# Mutations in a minibinder against a bacterial DNA glycosylase

A phenylalanine on a surface loop is the landmark of this site on the target, a putative 3-methyladenine DNA glycosylase from bacteria. Around it lie charged loop residues and a short stretch of helix. The binder is a helical protein of 64 residues that faces the site with its first and third helices.

Target sequence: MARVLHKTFFNRSTTQVAQDLLGKQLCRRLEYGKILRARITETEAYDGFEDKASHAHKGATTRNVVMFGPPGRTYIYLCYGVHWLLNLTTREKGYPAAVLIRGVEGVDGPGRTTKFFQLDSQYNDQQLSRVHGLWIEDDGLEVDPSQIRATPRVGVDYAGPEWSQMPWRYVWQRNG

Starting binder sequence: DKEEEIREQVAKAIGEFLSSEEINEKSLKKLEKKLKKILKKTKNKKFVKSVEGFIKYYAEKIAQ

A model of the two together, with the target as the first chain:
Amino acid sequence: MARVLHKTFFNRSTTQVAQDLLGKQLCRRLEYGKILRARITETEAYDGFEDKASHAHKGATTRNVVMFGPPGRTYIYLCYGVHWLLNLTTREKGYPAAVLIRGVEGVDGPGRTTKFFQLDSQYNDQQLSRVHGLWIEDDGLEVDPSQIRATPRVGVDYAGPEWSQMPWRYVWQRNG
Amino acid sequence: DKEEEIREQVAKAIGEFLSSEEINEKSLKKLEKKLKKILKKTKNKKFVKSVEGFIKYYAEKIAQ
């Protein structure tokens, strides 16, 4: 009954994708067939040419050019030299947008999340798919909208007062 | 909305450029020409600067 999310899921409004990813299962195939699965609990949206918090705000770089790519691809980068951060591209090719995965059940924080899933640059700029060993499943769990809080994104004060206050961090709080 | 239509036109042009089999000086100049026409439709300077940053990145990459 679980369905793998394909590019059509991601080729939509970035803020809607970020919210709809809550409760979906992030899946990683390890050696010997072991699969890590955990439900996504926190996301952040980075959307468009005007988003001053987005890496793409000042145009392209070798690192961030993945954000301009097709929907449903990974964008993984090293933050502060120590933390790999997993982003998933949204919108159509040519539009710079992505959703940062900040947490899953039992694991808070984007760096700890990538560490739990054993992800690094080897998984950058790949289509989300079972074939590539990193994918997202929808098993039919419906997230109650009253359990979602939209708040400002973390660590984006450099984006100035307007963009640092955009409520584009979505936190699923199952227990209230 | 007029600004959203402009953003979509820019994204389409960039997407076509990124999908071309040859990313070179000729294809970049073609994109730049197309973008100049689209960007005349907006006064949003920050948006324009972001798009120009995309062009600058590829101009530098191609020149290497």

All structures and outcomes here come from computation, not from measurement. In the starting model, the landmark, target Phe49, touches binder Val10 and Ile14 from helix 1 and Phe47, Ser50 and Val51 from helix 3. Each mutant is made from the template, meaning the best design so far, and is compared with it. Mutated residues always belong to the binder.

1. Phe54 to Pro, in helix 3, ranks far lower than the starting template. The phenylalanine ring rests against target Ala60 and Phe68, whereas the mutant cannot be placed reliably on the target. Proline removes the ring and tends to disrupt a helix, and either effect could be responsible.

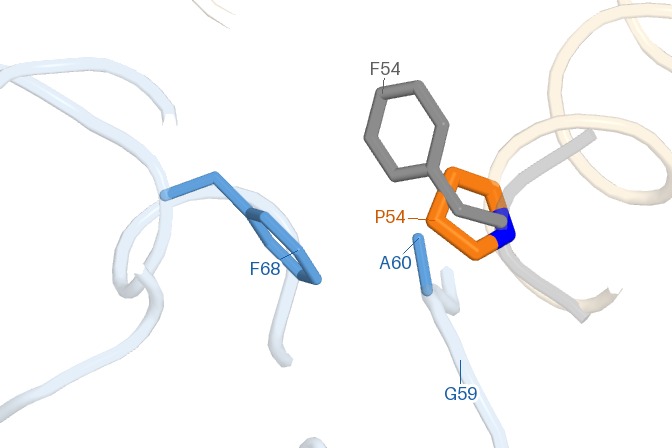
Phe54 to Pro, overlaid on the template's pose near target Gly59, Ala60 and Phe68, with the old side chain gray, the new one orange and target residues blue. In every panel, a dashed line is a polar contact in that particular model; only those that persist from model to model count as bonds in the text.

2. Ala11 to Leu with Leu18 to Met, both in helix 1, is computed to be highly unfavorable. In the template, Ala11 meets target Tyr95 and Leu18 meets target Phe68, but the mutant has no dependable binding arrangement. Leucine may be too large for the alanine's space, although the effects of the two mutations cannot be separated.

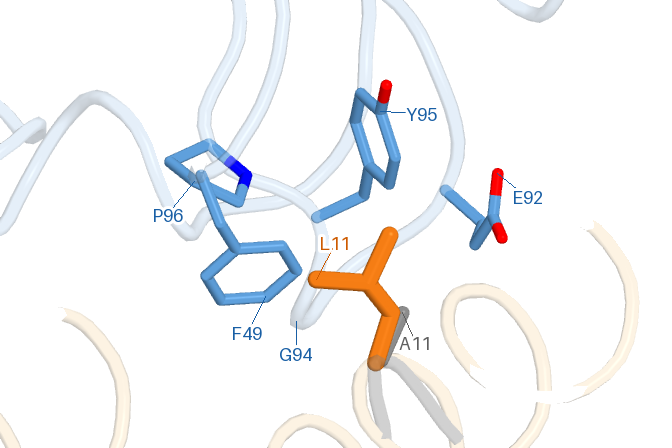
Ala11 to Leu, overlaid on the template's pose near target Phe49, Glu92, Gly94 and Tyr95.

3. With Val10 to Trp, in helix 1, the modelled interaction gets much weaker. Valine lies against target Phe49, and with tryptophan the prediction no longer settles on a convincing complex. The bulky indole probably lacks room among the side chains already gathered there.

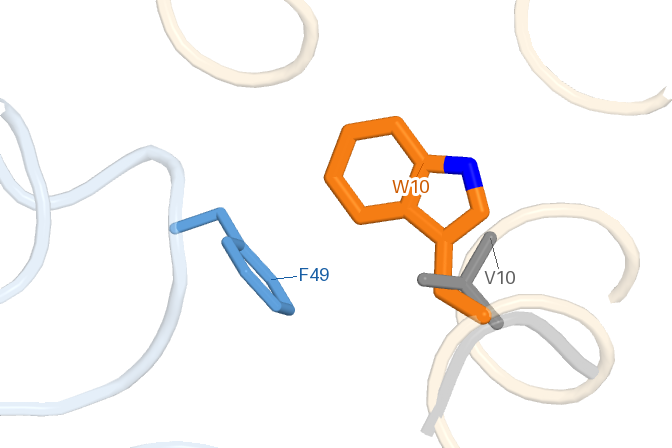
Val10 to Trp beside target Phe49.

4. Ser50 to Gly, in helix 3, ranks far higher. Serine leans on target Phe49 and hydrogen-bonds to the backbone of target Phe49, Ala56 and His57. Glycine only grazes Phe49, His57, Lys58 and Gly59, and the contacts of binder Val10 with target Phe49 and binder Leu18 with target Phe68 also fade. Lost contacts do not explain a gain, but one inference is that the helix sits more comfortably against this loop with no side chain in between. This mutant becomes the template.

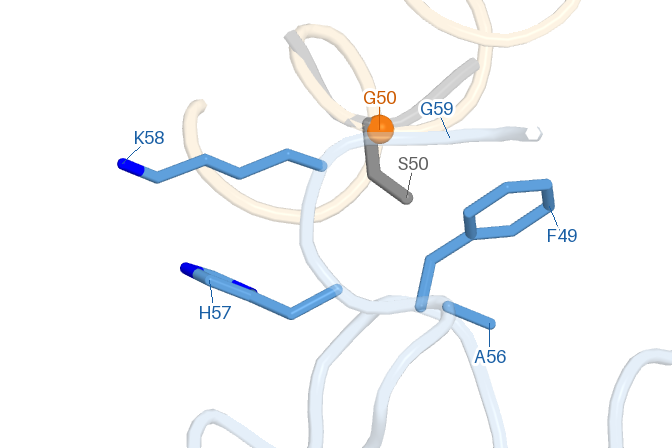
Ser50 to Gly beside target Phe49 and the stretch from Ala56 to Gly59.

5. Tyr57 to Ser, in helix 3, makes the modelled interaction far weaker. The tyrosine lies along target Ala60, Thr61 and Thr62 and hydrogen-bonds to Thr62. With serine, the binder's placement becomes uncertain, which suggests that a hydroxyl on a short side chain cannot stand in for a broad ring.

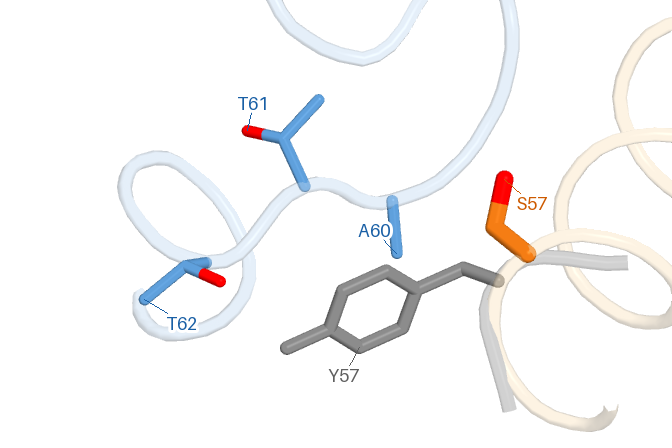
Tyr57 to Ser, overlaid on the template's pose near target Ala60, Thr61 and Thr62.

6. Gly50 to Asn is computed to be strongly unfavorable. Where glycine hardly reaches the target, asparagine restores the backbone hydrogen bonds that serine made and presses against target Phe49, His57 and Lys58. Binder Val10 and Leu18 regain their contacts, but binder Glu4 loses its salt bridge to target Arg91, and binder Phe47 parts from target Glu50. Serine and asparagine both trail glycine, so a side chain here seems to cost more in overall fit than its hydrogen bonds repay.

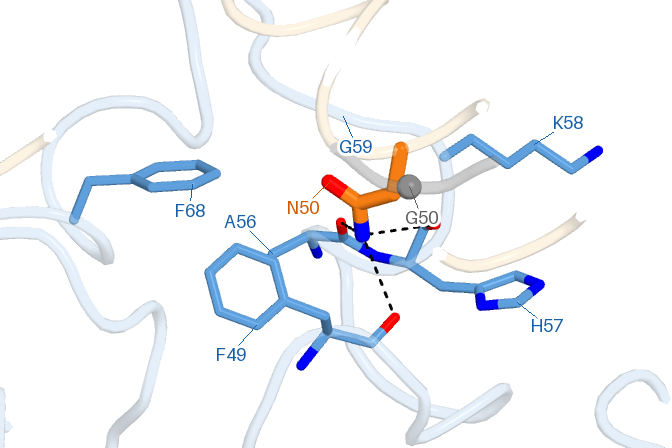
Gly50 to Asn among target Phe49, Ala56, His57, Lys58, Gly59 and Phe68.

7. Phe54 to Asn ranks far lower. In this template the ring spans target Phe49, Ala60 and Phe68, and without it no trustworthy complex is predicted. Asparagine disturbs a helix less than proline does, so the shared outcome points to the loss of the large nonpolar side chain.

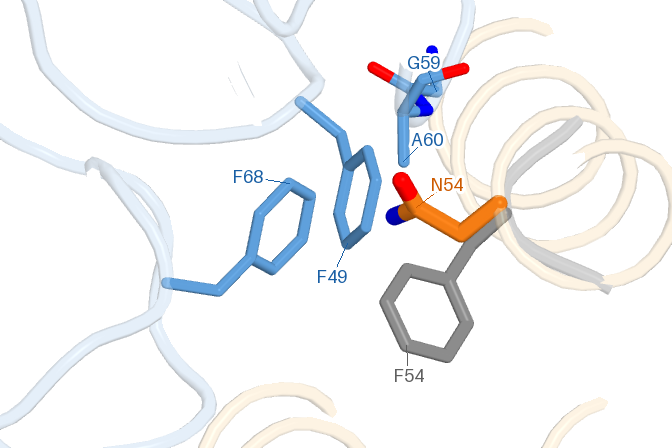
Phe54 to Asn, overlaid on the template's pose near target Phe49, Ala60 and Phe68.

8. Glu8 to Arg, in helix 1, is computed to be favorable. The glutamate just brushes target Glu92, while the arginine comes near target Arg91, another positive charge. That pairing does not account for the gain, although removing a negative charge near Glu92 may help. Arg8 joins Gly50 in the template.

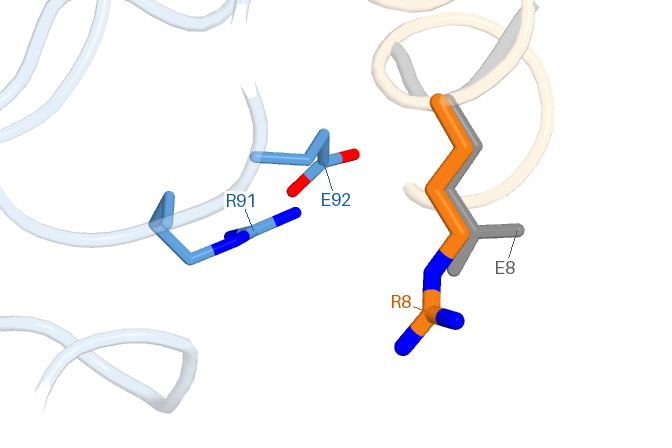
Glu8 to Arg beside target Arg91 and Glu92.

9. With Lys46 to Asp and Tyr57 to Phe, both in helix 3, the modelled interaction gets stronger. Lys46 sits against the like charge of target Lys52, and aspartate keeps that contact while forming a salt bridge. Phe57 covers target Ala60, Thr61 and Thr62 as tyrosine did, so the hydroxyl appears dispensable. Binder Arg8 also no longer lies close to target Arg91. The charge reversal is a plausible contributor, but neither mutation is tested alone. Both are carried forward.

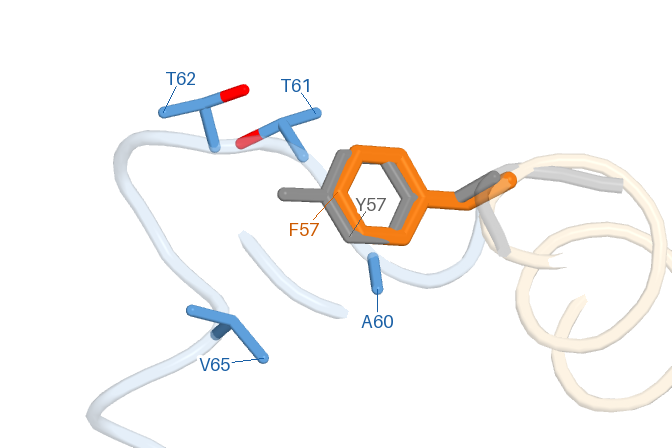
Tyr57 to Phe beside target Ala60, Thr61, Thr62 and Val65.

10. Phe47 to Thr, in helix 3, ranks about level with the template. The ring's contacts with target Phe49 and Glu50 give way to a hydrogen bond with Glu50. Binder Arg7 and Asp46 also settle against Glu50, while binder Phe54 loses touch with Phe49. These gains and losses may cancel, and the template keeps Phe47.

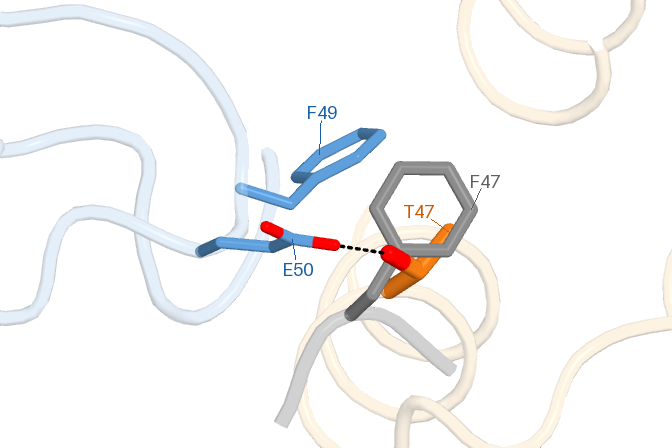
Phe47 to Thr beside target Phe49 and Glu50.

11. Ile14 to Thr, in helix 1, is computed to be very unfavorable. Isoleucine fits against target Phe49 and Gly94. Threonine hydrogen-bonds to the Gly94 backbone but gives up Phe49, and elsewhere binder Asp46 approaches the like charge of target Glu162. The new polar bond seems a poor exchange for nonpolar contact with the ring, even though binder Val10 now reaches it.

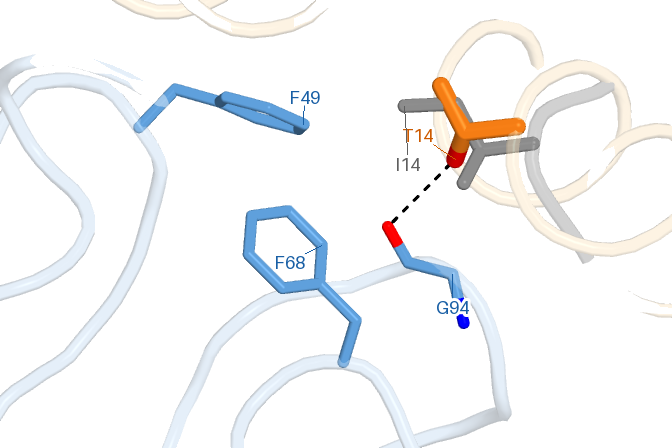
Ile14 to Thr among target Phe49, Phe68 and Gly94.

12. Glu4 to Ala with Gly15 to Asp, both in helix 1, ranks lower. Alanine forfeits the salt bridge to target Arg91 and makes no lasting contact of its own. Gly15 only skims target Lys93 and Gly94, whereas aspartate rests against Lys93 without forming a salt bridge. The cost could come from the missing charge pair, the added bulk at position 15, or both.

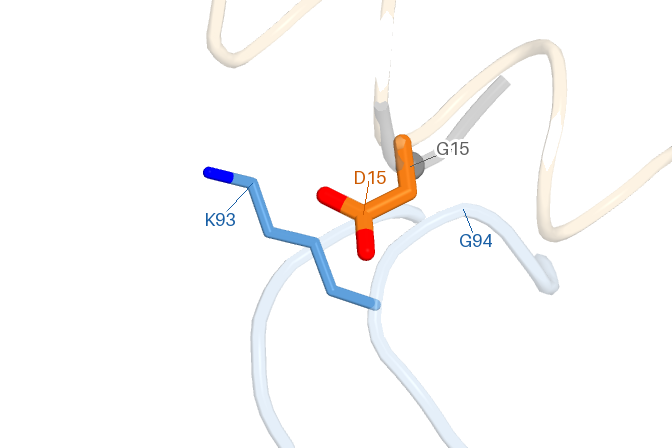
Gly15 to Asp beside target Lys93 and Gly94.

13. Gly15 to Trp and Asp46 to Tyr together leave the modelled interaction much weaker. Tryptophan spreads over target Gly69, Pro70, Lys93 and Gly94, well beyond glycine's reach. Tyrosine still touches target Lys52 but cannot keep the salt bridge. Binder Ser19 also loses its hydrogen bond to target Lys93, and binder Phe57 separates from target Thr62. Added bulk may be shifting the binder, though neither mutation can be singled out.

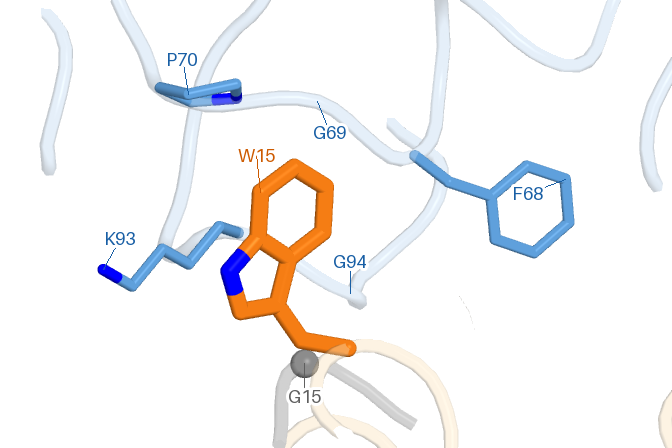
Gly15 to Trp among target Phe68, Gly69, Pro70, Lys93 and Gly94.

14. The mutant combining Arg8 to His and Ile14 to Ser ranks far lower. Histidine turns a glancing contact with target Glu92 into a hydrogen bond. Serine loses target Phe49 and scarcely reaches Gly94, and binder Phe54 comes away from target Ala60. The result agrees with the earlier threonine mutant in suggesting that position 14 needs nonpolar bulk, but histidine may share the blame.

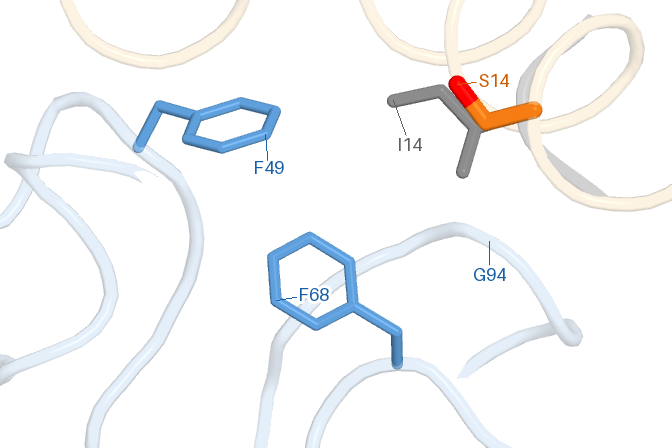
Ile14 to Ser among target Phe49, Phe68 and Gly94.

15. Val51 to Phe with Phe57 to Thr, both in helix 3, is computed to be highly unfavorable. Despite its size, Phe51 makes only marginal contact with target Phe49, where valine sat closely. Thr57 still touches target Ala60 and Thr61 and adds a hydrogen bond to the Ala60 backbone, but it loses Thr62. A poorly fitting ring at 51 and a missing ring at 57 are both reasonable explanations.

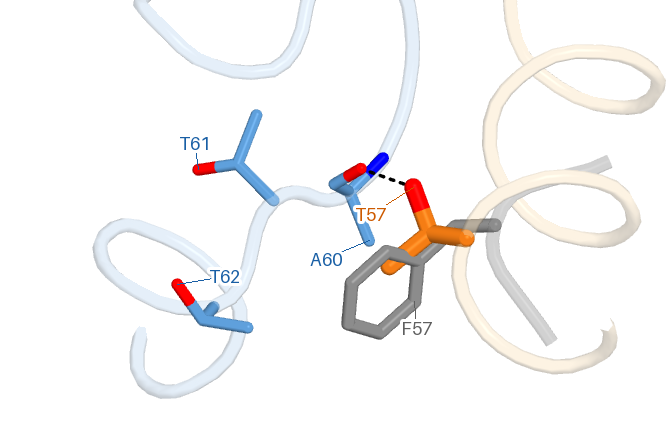
Phe57 to Thr beside target Ala60, Thr61 and Thr62.

16. Leu18 to Ile, in helix 1, leaves the modelled interaction essentially unchanged. In this template leucine only brushes target Phe68 and Lys93, and isoleucine meets both more fully. Closer packing here apparently adds little, and the template keeps Leu18.

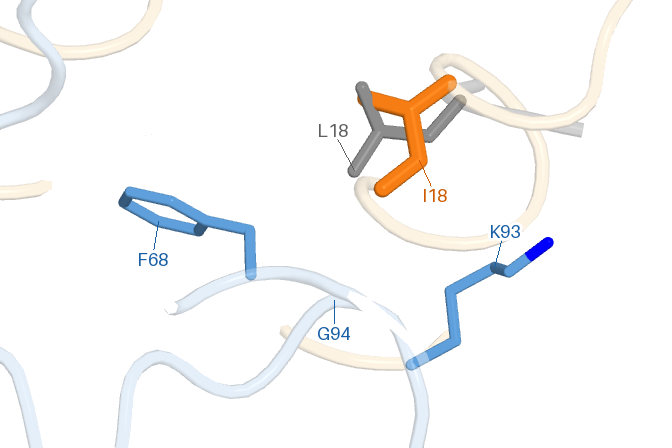
Leu18 to Ile beside target Phe68, Lys93 and Gly94.

The best design overall is mutant 9, which carries Glu8 to Arg, Lys46 to Asp, Ser50 to Gly and Tyr57 to Phe. It ranks far higher than the start, and its interface is predicted with confidence.

Final binder sequence: DKEEEIRRQVAKAIGEFLSSEEINEKSLKKLEKKLKKILKKTKNKDFVKGVEGFIKFYAEKIAQ

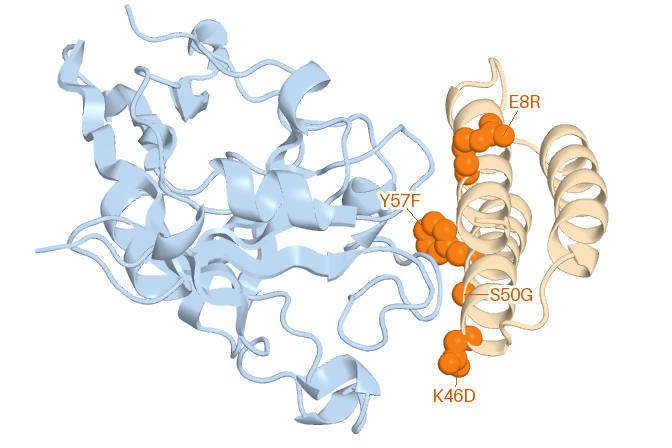
The final complex, with the target pale blue, the binder pale orange and the side chains that differ from the start as orange spheres.

For this target, the predictions favor a close nonpolar fit around Phe49, supplied by binder Ile14, Phe47, Val51 and Phe54. Single mutations support a sizeable hydrophobic side chain at 14 and 54, while position 47 also accepts threonine. Along the target loop from His57 to Thr62, the predictions favor glycine at binder position 50 and an aromatic ring at 57. Leucine and isoleucine serve about equally at 18.

Around this core, the highest-ranking design pairs binder Glu4 with target Arg91, binder Arg7 with target Glu50, and binder Asp46 with target Lys52, while binder Ser19 hydrogen-bonds to target Lys93. Arginine is preferred to glutamate at binder position 8, for reasons the contacts leave open.

The predictions argue against tryptophan at binder position 10, serine or asparagine at 50, proline at 54, and small polar replacements at 14, 54 and 57. Larger side chains at 11, 15 and 51 also look risky, though that evidence comes only from double mutants. At this site, a new hydrogen bond is not expected to make up for a poorer fit.